# Mutations at the interface between a minibinder and FliJ

The binder covers a largely helical surface of FliJ, a flagellar export protein from Clostridiaceae. Leucine, valine and methionine side chains give this surface a hydrophobic middle, with histidines among them and charged residues toward the edges. The 81-residue minibinder lies against it mainly through its first two helices.

Target sequence: MHGFKFRYENLLEVKQKYEDVKKGKLNQAQSKLESEKIYLTNLEMDQTNCHLHVASKMEMGVNVGHLKSYHTYLAGLKKTIDNQMVKIEKCNNEIITCRNELIQASKEKKTFEKLKEKAKETFYEEQKKEEANFIDQLVTFKNFSSN

Starting binder sequence: MNQKEQAEILLSKITKAIDRLRKEEPTDETEELAELLLDQLEQYADDVKDPEVKKRVKKLIRAIEKVLKKIKKKLRRRKRR

Predicted starting complex, target first:
Amino acid sequence: MHGFKFRYENLLEVKQKYEDVKKGKLNQAQSKLESEKIYLTNLEMDQTNCHLHVASKMEMGVNVGHLKSYHTYLAGLKKTIDNQMVKIEKCNNEIITCRNELIQASKEKKTFEKLKEKAKETFYEEQKKEEANFIDQLVTFKNFSSN
Amino acid sequence: MNQKEQAEILLSKITKAIDRLRKEEPTDETEELAELLLDQLEQYADDVKDPEVKKRVKKLIRAIEKVLKKIKKKLRRRKRR
């Protein structure tokens, strides 16, 4: 029994590749977000350790000049953390965009998948009717020639 | 070490630093150290996420503000004499 051939198979393949590209973009955006979150965690750990270090030095009564360098570092670190939080928000927004594009690509592919399933059902139903008609013709011929 | 344990250690050290500044003879250096400690506490209050730790930090901010005020008052009296 030869197989069904879908008229728009090449276009369905194009839609599948398009969906795969959007899946890849989403995966990349998600991986970037995770990397940026890890970096933020490391910055926050550094911030806490620096606060502990400064507090220890003040407890011991050390030189004012040395303490000022730590406060300058903390101010810079605060800015870096704020910037990292903005970067993470941009990553979240990119994920939303990538997700919406994937949903649209998946809808376009699904339209052709449904057309393929419908065409496949019609093809095999017509094949069943042709087989039934052929068998009826053989029965009629057999009865006619029995004489 | 978890964040709560780190906060307890930090607040303990800051409390000891405040107590030390309260007992020291006021000098220009003592005033500057008190100002730096206040600045650190204000930065830490902005950095901390735990509301209970933030509340405790604000209490310490008020404590060091009182110490700084006393230091400034004593230094002003010395310069007038």

Nothing here is measured: all structures and effects on binding are computed predictions. Each candidate is made from the running best, initially the starting binder, and compared with it.

## Contacts around target Val54, Met58 and Val64

The first candidate carries L33Q in helix 2, where binder Leu33 rests against target Val64. Relative to the running best, predicted binding improves. Gln33 hydrogen-bonds to the backbone of target Val62, while binder Ile14 and Leu36 gain contact with target Ala55 and Leu67, respectively. Exposed target backbone probably makes this a good place for a side chain that can hydrogen-bond. L33Q is carried forward.

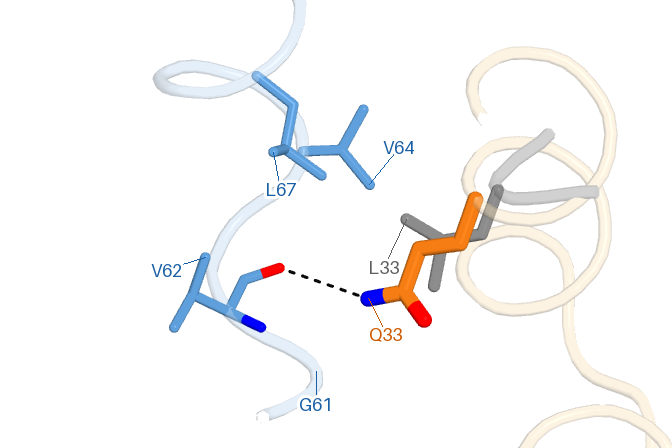
L33Q beside target Gly61, Val62, Val64 and Leu67, with the old side chain in gray, the new one in orange and target residues in blue. Dashes in these pictures mark polar contacts in a single prediction; the text follows the consensus of the predictions, so the two can differ.

A17E changes Ala17 of helix 1, whose methyl group touches target Met58. Should the binder carry this mutation, its affinity is expected to fall sharply. No reliable bound arrangement emerges, so there are no new contacts to examine. A carboxylate may be poorly tolerated between the target's nonpolar Met58 and acidic Glu59. The running best is unchanged.

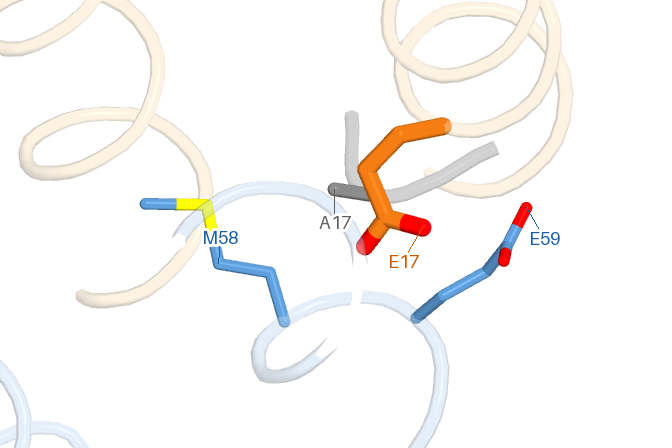
A17E beside target Met58 and Glu59.

Q40H replaces a helix 2 glutamine that touches target Val54 and hydrogen-bonds to the backbone of target His51. This variant is modelled as an improved binder. His40 keeps the Val54 contact without the hydrogen bond. Binder Gln43 now meets target His71 and bonds to its backbone, and binder Gln33 switches its backbone partner from Val62 to Gly61. The benefit may come from the way neighbors settle around the ring. Q40H joins the running best.

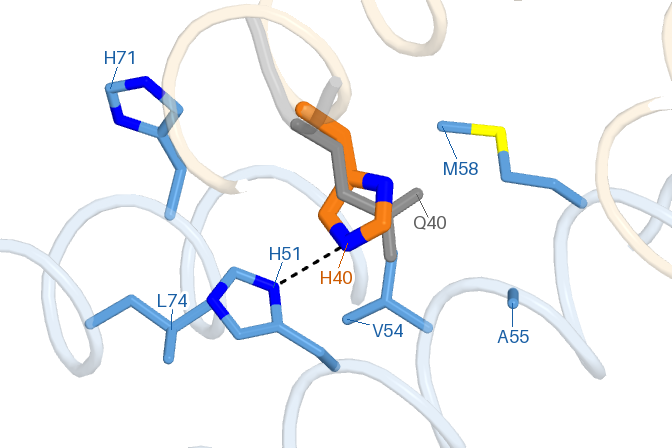
Q40H among target His51, Val54, Met58 and His71.

## Helix 1 against target Glu59 and Leu52

K16R alters binder Lys16, which forms a salt bridge with target Glu59. Predicted affinity following the mutation turns out about the same. Arg16 makes the same bridge, suggesting that either positive side chain serves. Lys16 stays.

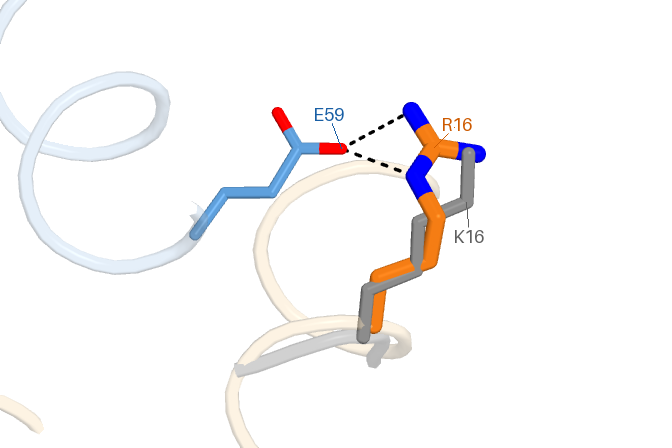
K16R beside target Glu59.

I9L exchanges binder Ile9, which lies against target Leu52, for its isomer. Relative to the running best, computed binding is essentially unchanged. Leu9 still covers Leu52, although binder Gln6 loses touch with that residue. The position of the side chain's branch appears to matter little, and Ile9 is retained.

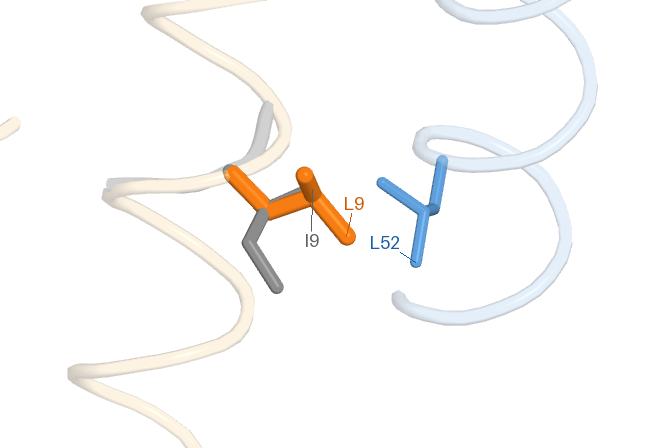
I9L beside target Leu52.

## The ends of the contact surface

The next candidate combines D39N, Q43L and D47N in helix 2. Binder Asp39 only grazes target His71, while Gln43 bonds to the backbone of His71 and touches both it and target Leu74. Binder Asp47 hydrogen-bonds to target Gln47 and His51 and forms a salt bridge with target Lys78. Should the binder carry all three mutations, its affinity is predicted to fall.

Asn39 remains peripheral, Leu43 keeps only the Leu74 contact, and Asn47 preserves the hydrogen bonds but not the salt bridge. Losing the links to His71 or Lys78 could explain the decline, but the mutations' effects cannot be separated. None is kept.

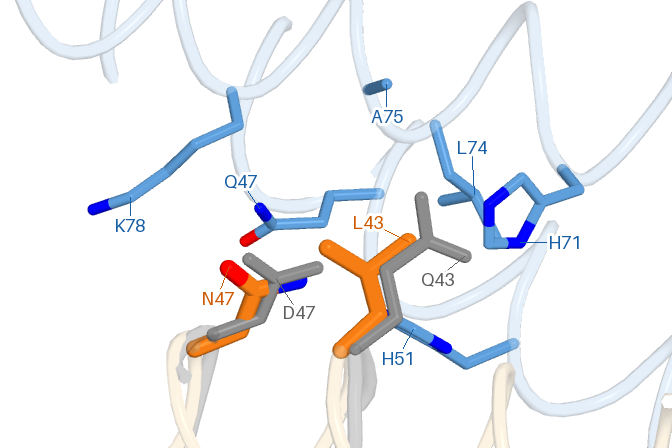
D47N and Q43L near target Gln47, His51, His71, Leu74 and Lys78.

E32W puts a large aromatic side chain in place of binder Glu32, which scarcely reaches target Lys68. The variant is predicted to behave much like the running best. Trp32 lies on target Val64 and Gly65, while binder Leu36 loses contact with Lys68. These changes may offset each other, or packing at this edge may be worth little. Glu32 remains.

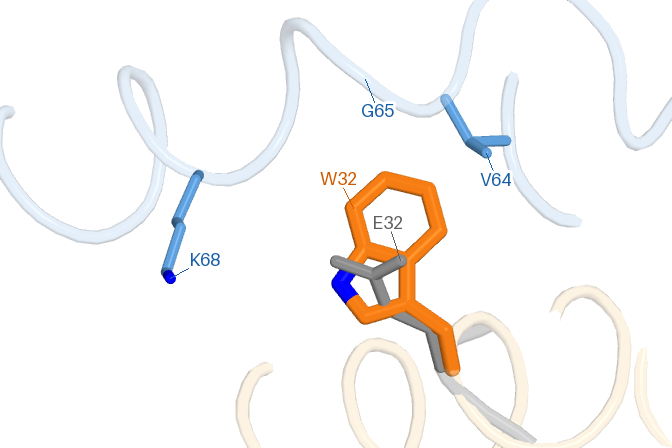
E32W beside target Val64, Gly65 and Lys68.

I9W, L10Q and D47H come together. Binder Ile9 and Leu10 both touch target Leu52, Leu10 also meets target His51, and Asp47 links to target Gln47, His51 and Lys78. Computed affinity following these mutations turns out far lower.

Trp9 spans target Leu52 and Ser56, and Gln10 touches target His51 and Ala55 but leaves Leu52. His47 loses the salt bridge to Lys78 and the hydrogen bond to His51. Binder Lys13 and Gln43 also lose hydrogen bonds. Plausible causes include an amide in a hydrophobic contact, the missing negative charge and the bulk of tryptophan, though none is tested alone. The candidate is dropped.

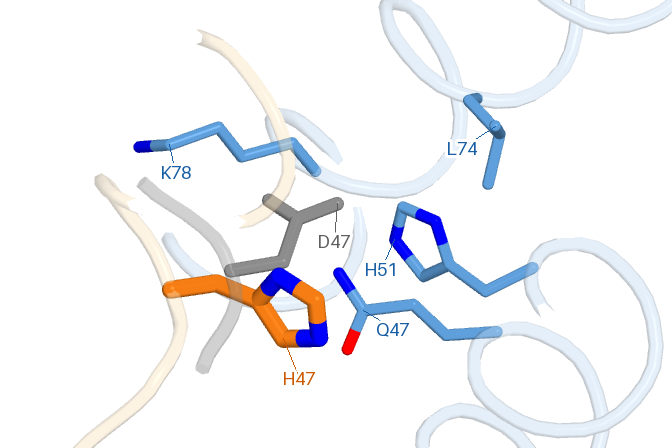
D47H among target Gln47, His51, Leu74 and Lys78.

## Packing along both binder helices

L36D introduces a charge at binder Leu36, which contacts target Val64, Leu67 and Lys68. Relative to the running best, modelled binding persists at about the same level. Asp36 touches only Leu67, but binder Gln6 gains a hydrogen bond to target Asn49 and binder His40 reaches target Met58. These gains may compensate, or leucine may contribute little here to begin with. The mutation is not adopted.

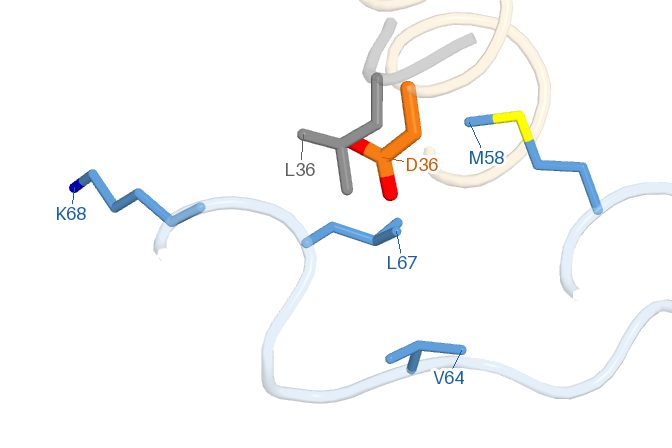
L36D near target Met58, Val64, Leu67 and Lys68.

Q33Y replaces binder Gln33, which bonds to the backbone of target Gly61 and touches target Val64. Should the binder carry tyrosine here, its affinity is expected to hold steady. Tyr33 bonds to the backbone of target Met58 and lies against Met58, Gly61, Val64 and Leu67, while binder Lys13 loses its hydrogen bond to target Ser56. Glutamine and tyrosine both bond to the target backbone, unlike the original leucine, which may matter more than the area covered. Gln33 stays.

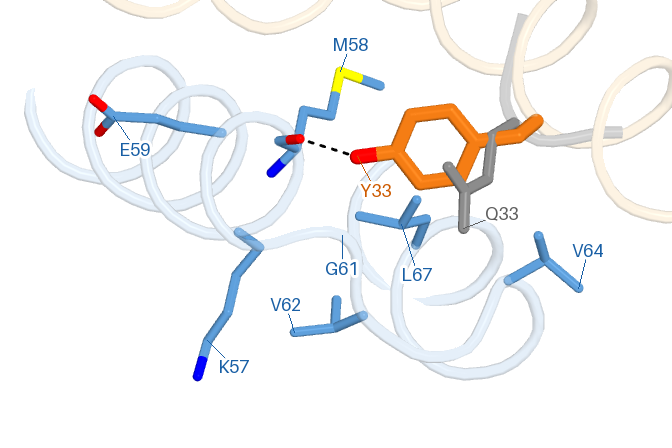
Q33Y near target Met58, Gly61, Val64 and Leu67.

In helix 1, Q6M changes a glutamine that sits against target Thr48 and Leu52. This variant is modelled as equivalent to the running best. Met6 keeps only Thr48, to which binder Gln3 now hydrogen-bonds, and binder Lys13 trades its bond to target Ser56 for contact with Leu52. The small exchanges seem to balance, and Gln6 is retained.

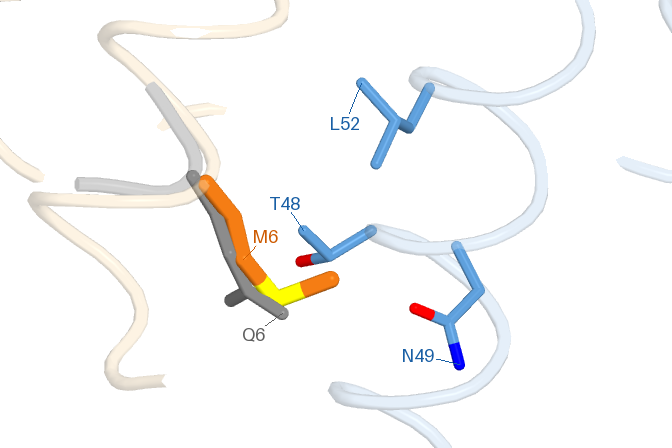
Q6M beside target Thr48, Asn49 and Leu52.

L37I reshapes binder Leu37, a neighbor of target Met58. Predicted affinity following the swap is about unchanged. Ile37 still touches Met58, as binder Ile14 and His40 now do too. Either aliphatic side chain appears adequate against the methionine, and Leu37 remains.

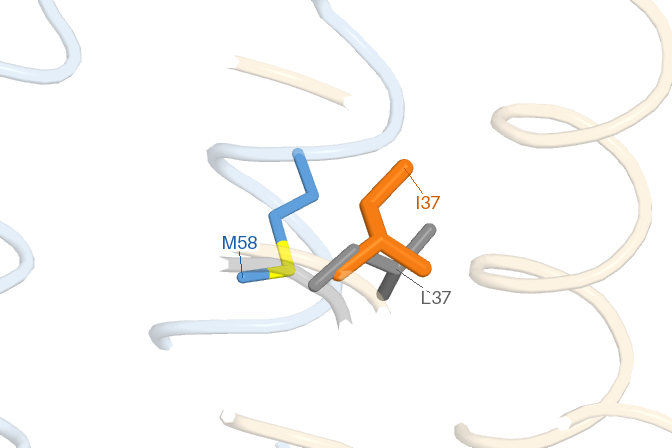
L37I beside target Met58.

## The central patch and its rim

L37R, H40Y and Q43F change successive turns of helix 2, where Leu37 touches target Met58, His40 touches target Val54, and Gln43 engages target His71 and Leu74. Relative to the running best, predicted binding deteriorates greatly.

Arg37 stays against Met58 and bonds to its backbone. Tyr40 hydrogen-bonds to target His51 and also covers Val54 and Met58. Phe43 meets target His51, Leu74 and Ala75 but leaves His71, and binder Gln33 loses its backbone bond. The contacts remain plentiful and do not readily explain so large a loss. A partly buried charge or crowding by the larger rings could be responsible. All three mutations are discarded.

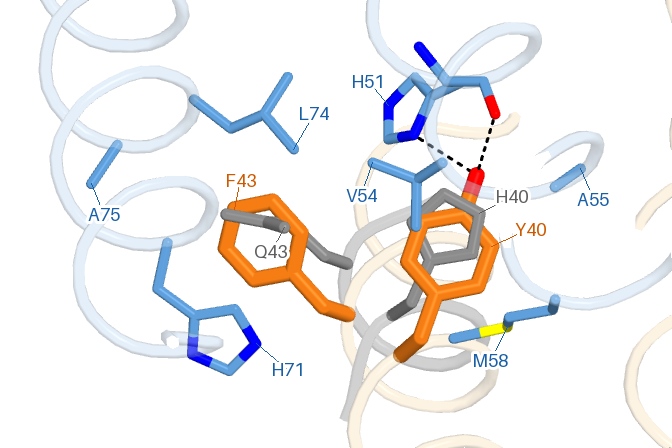
H40Y and Q43F among target His51, Val54, Met58, His71, Leu74 and Ala75.

Another candidate combines A17L, L36F and Q43M. Binder Ala17 touches target Met58, Leu36 contacts target Val64, Leu67 and Lys68, and Gln43 engages target His71 and Leu74. Should the binder carry this set, its affinity is predicted to rise.

Leu17 reaches both Met58 and target Glu59. Phe36 keeps the leucine's partners and adds target Val54, Met58 and His71. Met43 stays against His71 and Leu74 without the backbone hydrogen bond, and binder His40 gains a bond to the backbone of target His51. Fuller nonpolar coverage of the patch is a likely explanation, although this candidate cannot assign the gain to one mutation. All three are carried forward.

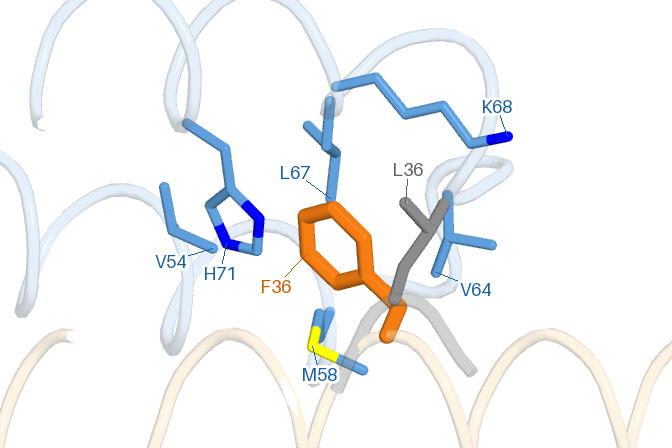
L36F among target Val54, Met58, Val64, Leu67, Lys68 and His71.

At the rim, Q3K changes binder Gln3, which only brushes target Glu44, Met45 and Thr48. The variant is computed to bind about as well as the running best. Lys3 forms a salt bridge with Glu44, but an ion pair at the edge probably gains little in competition with water. Gln3 stays.

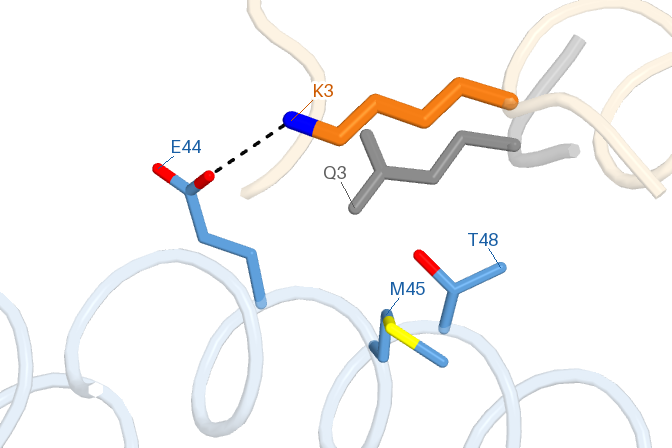
Q3K beside target Glu44, Met45 and Thr48.

F36M substitutes a flexible chain for the binder ring that spans the patch from target Val54 to His71. Predicted affinity following this mutation turns out lower. Met36 touches only target Val64 and Leu67. Binder Leu17 also loses target Glu59, and binder His40 loses a hydrogen bond to target His51. Since leucine and aspartate are about equivalent here in the earlier background, the ring's reach seems to matter more than hydrophobicity alone. Phe36 is retained.

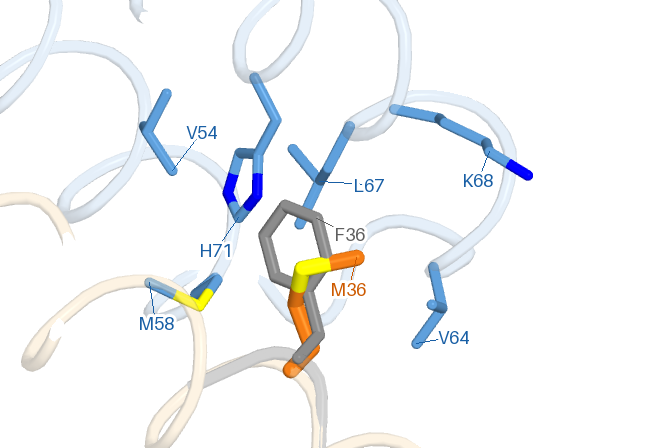
F36M among target Val54, Met58, Val64, Leu67, Lys68 and His71.

## The interface as a whole

The best design overall carries A17L, L33Q, L36F, Q40H and Q43M. It is predicted to bind far better than the starting binder, and its interface is modelled with confidence.

Final binder sequence: MNQKEQAEILLSKITKLIDRLRKEEPTDETEEQAEFLLDHLEMYADDVKDPEVKKRVKKLIRAIEKVLKKIKKKLRRRKRR

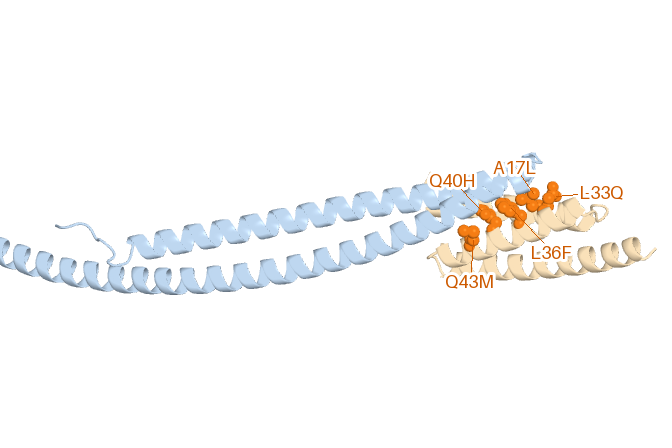
The final complex, with the target in pale blue, the binder in pale orange and side chains that differ from the start as orange spheres.

The predictions favor a binder that covers the target's hydrophobic middle with well-fitted side chains. Phenylalanine at binder position 36 bridges target Val54 and Met58 to the stretch from Val64 to His71. Histidine at position 40 is preferred to glutamine and, in the final design, hydrogen-bonds to target His51 and His71. Leucine or isoleucine at 37 suits Met58. Leucine at 17 and methionine at 43 fit the same nonpolar pattern, though their separate contributions are unknown. On helix 1, aliphatic residues at 9 and 10 cover target Leu52.

Around this core, the predictions favor polar partners. Glutamine or tyrosine suits binder position 33, although Gln33 is not among the final design's main contacts. Binder Lys13 pairs with target Glu59, binder Lys49 with target Glu44, and binder Asp47 with target Lys78. Both candidates that replace Asp47 fare worse, in each case alongside other mutations.

The clearest things to avoid are glutamate at position 17 and methionine in place of the ring at 36. Glutamine at 10, arginine at 37 and large aromatics at 9, 40 and 43 are suspect, but only as members of unfavorable combinations. The single mutations tried at peripheral positions 3, 6, 16 and 32 leave predicted binding about the same, even when they add a contact.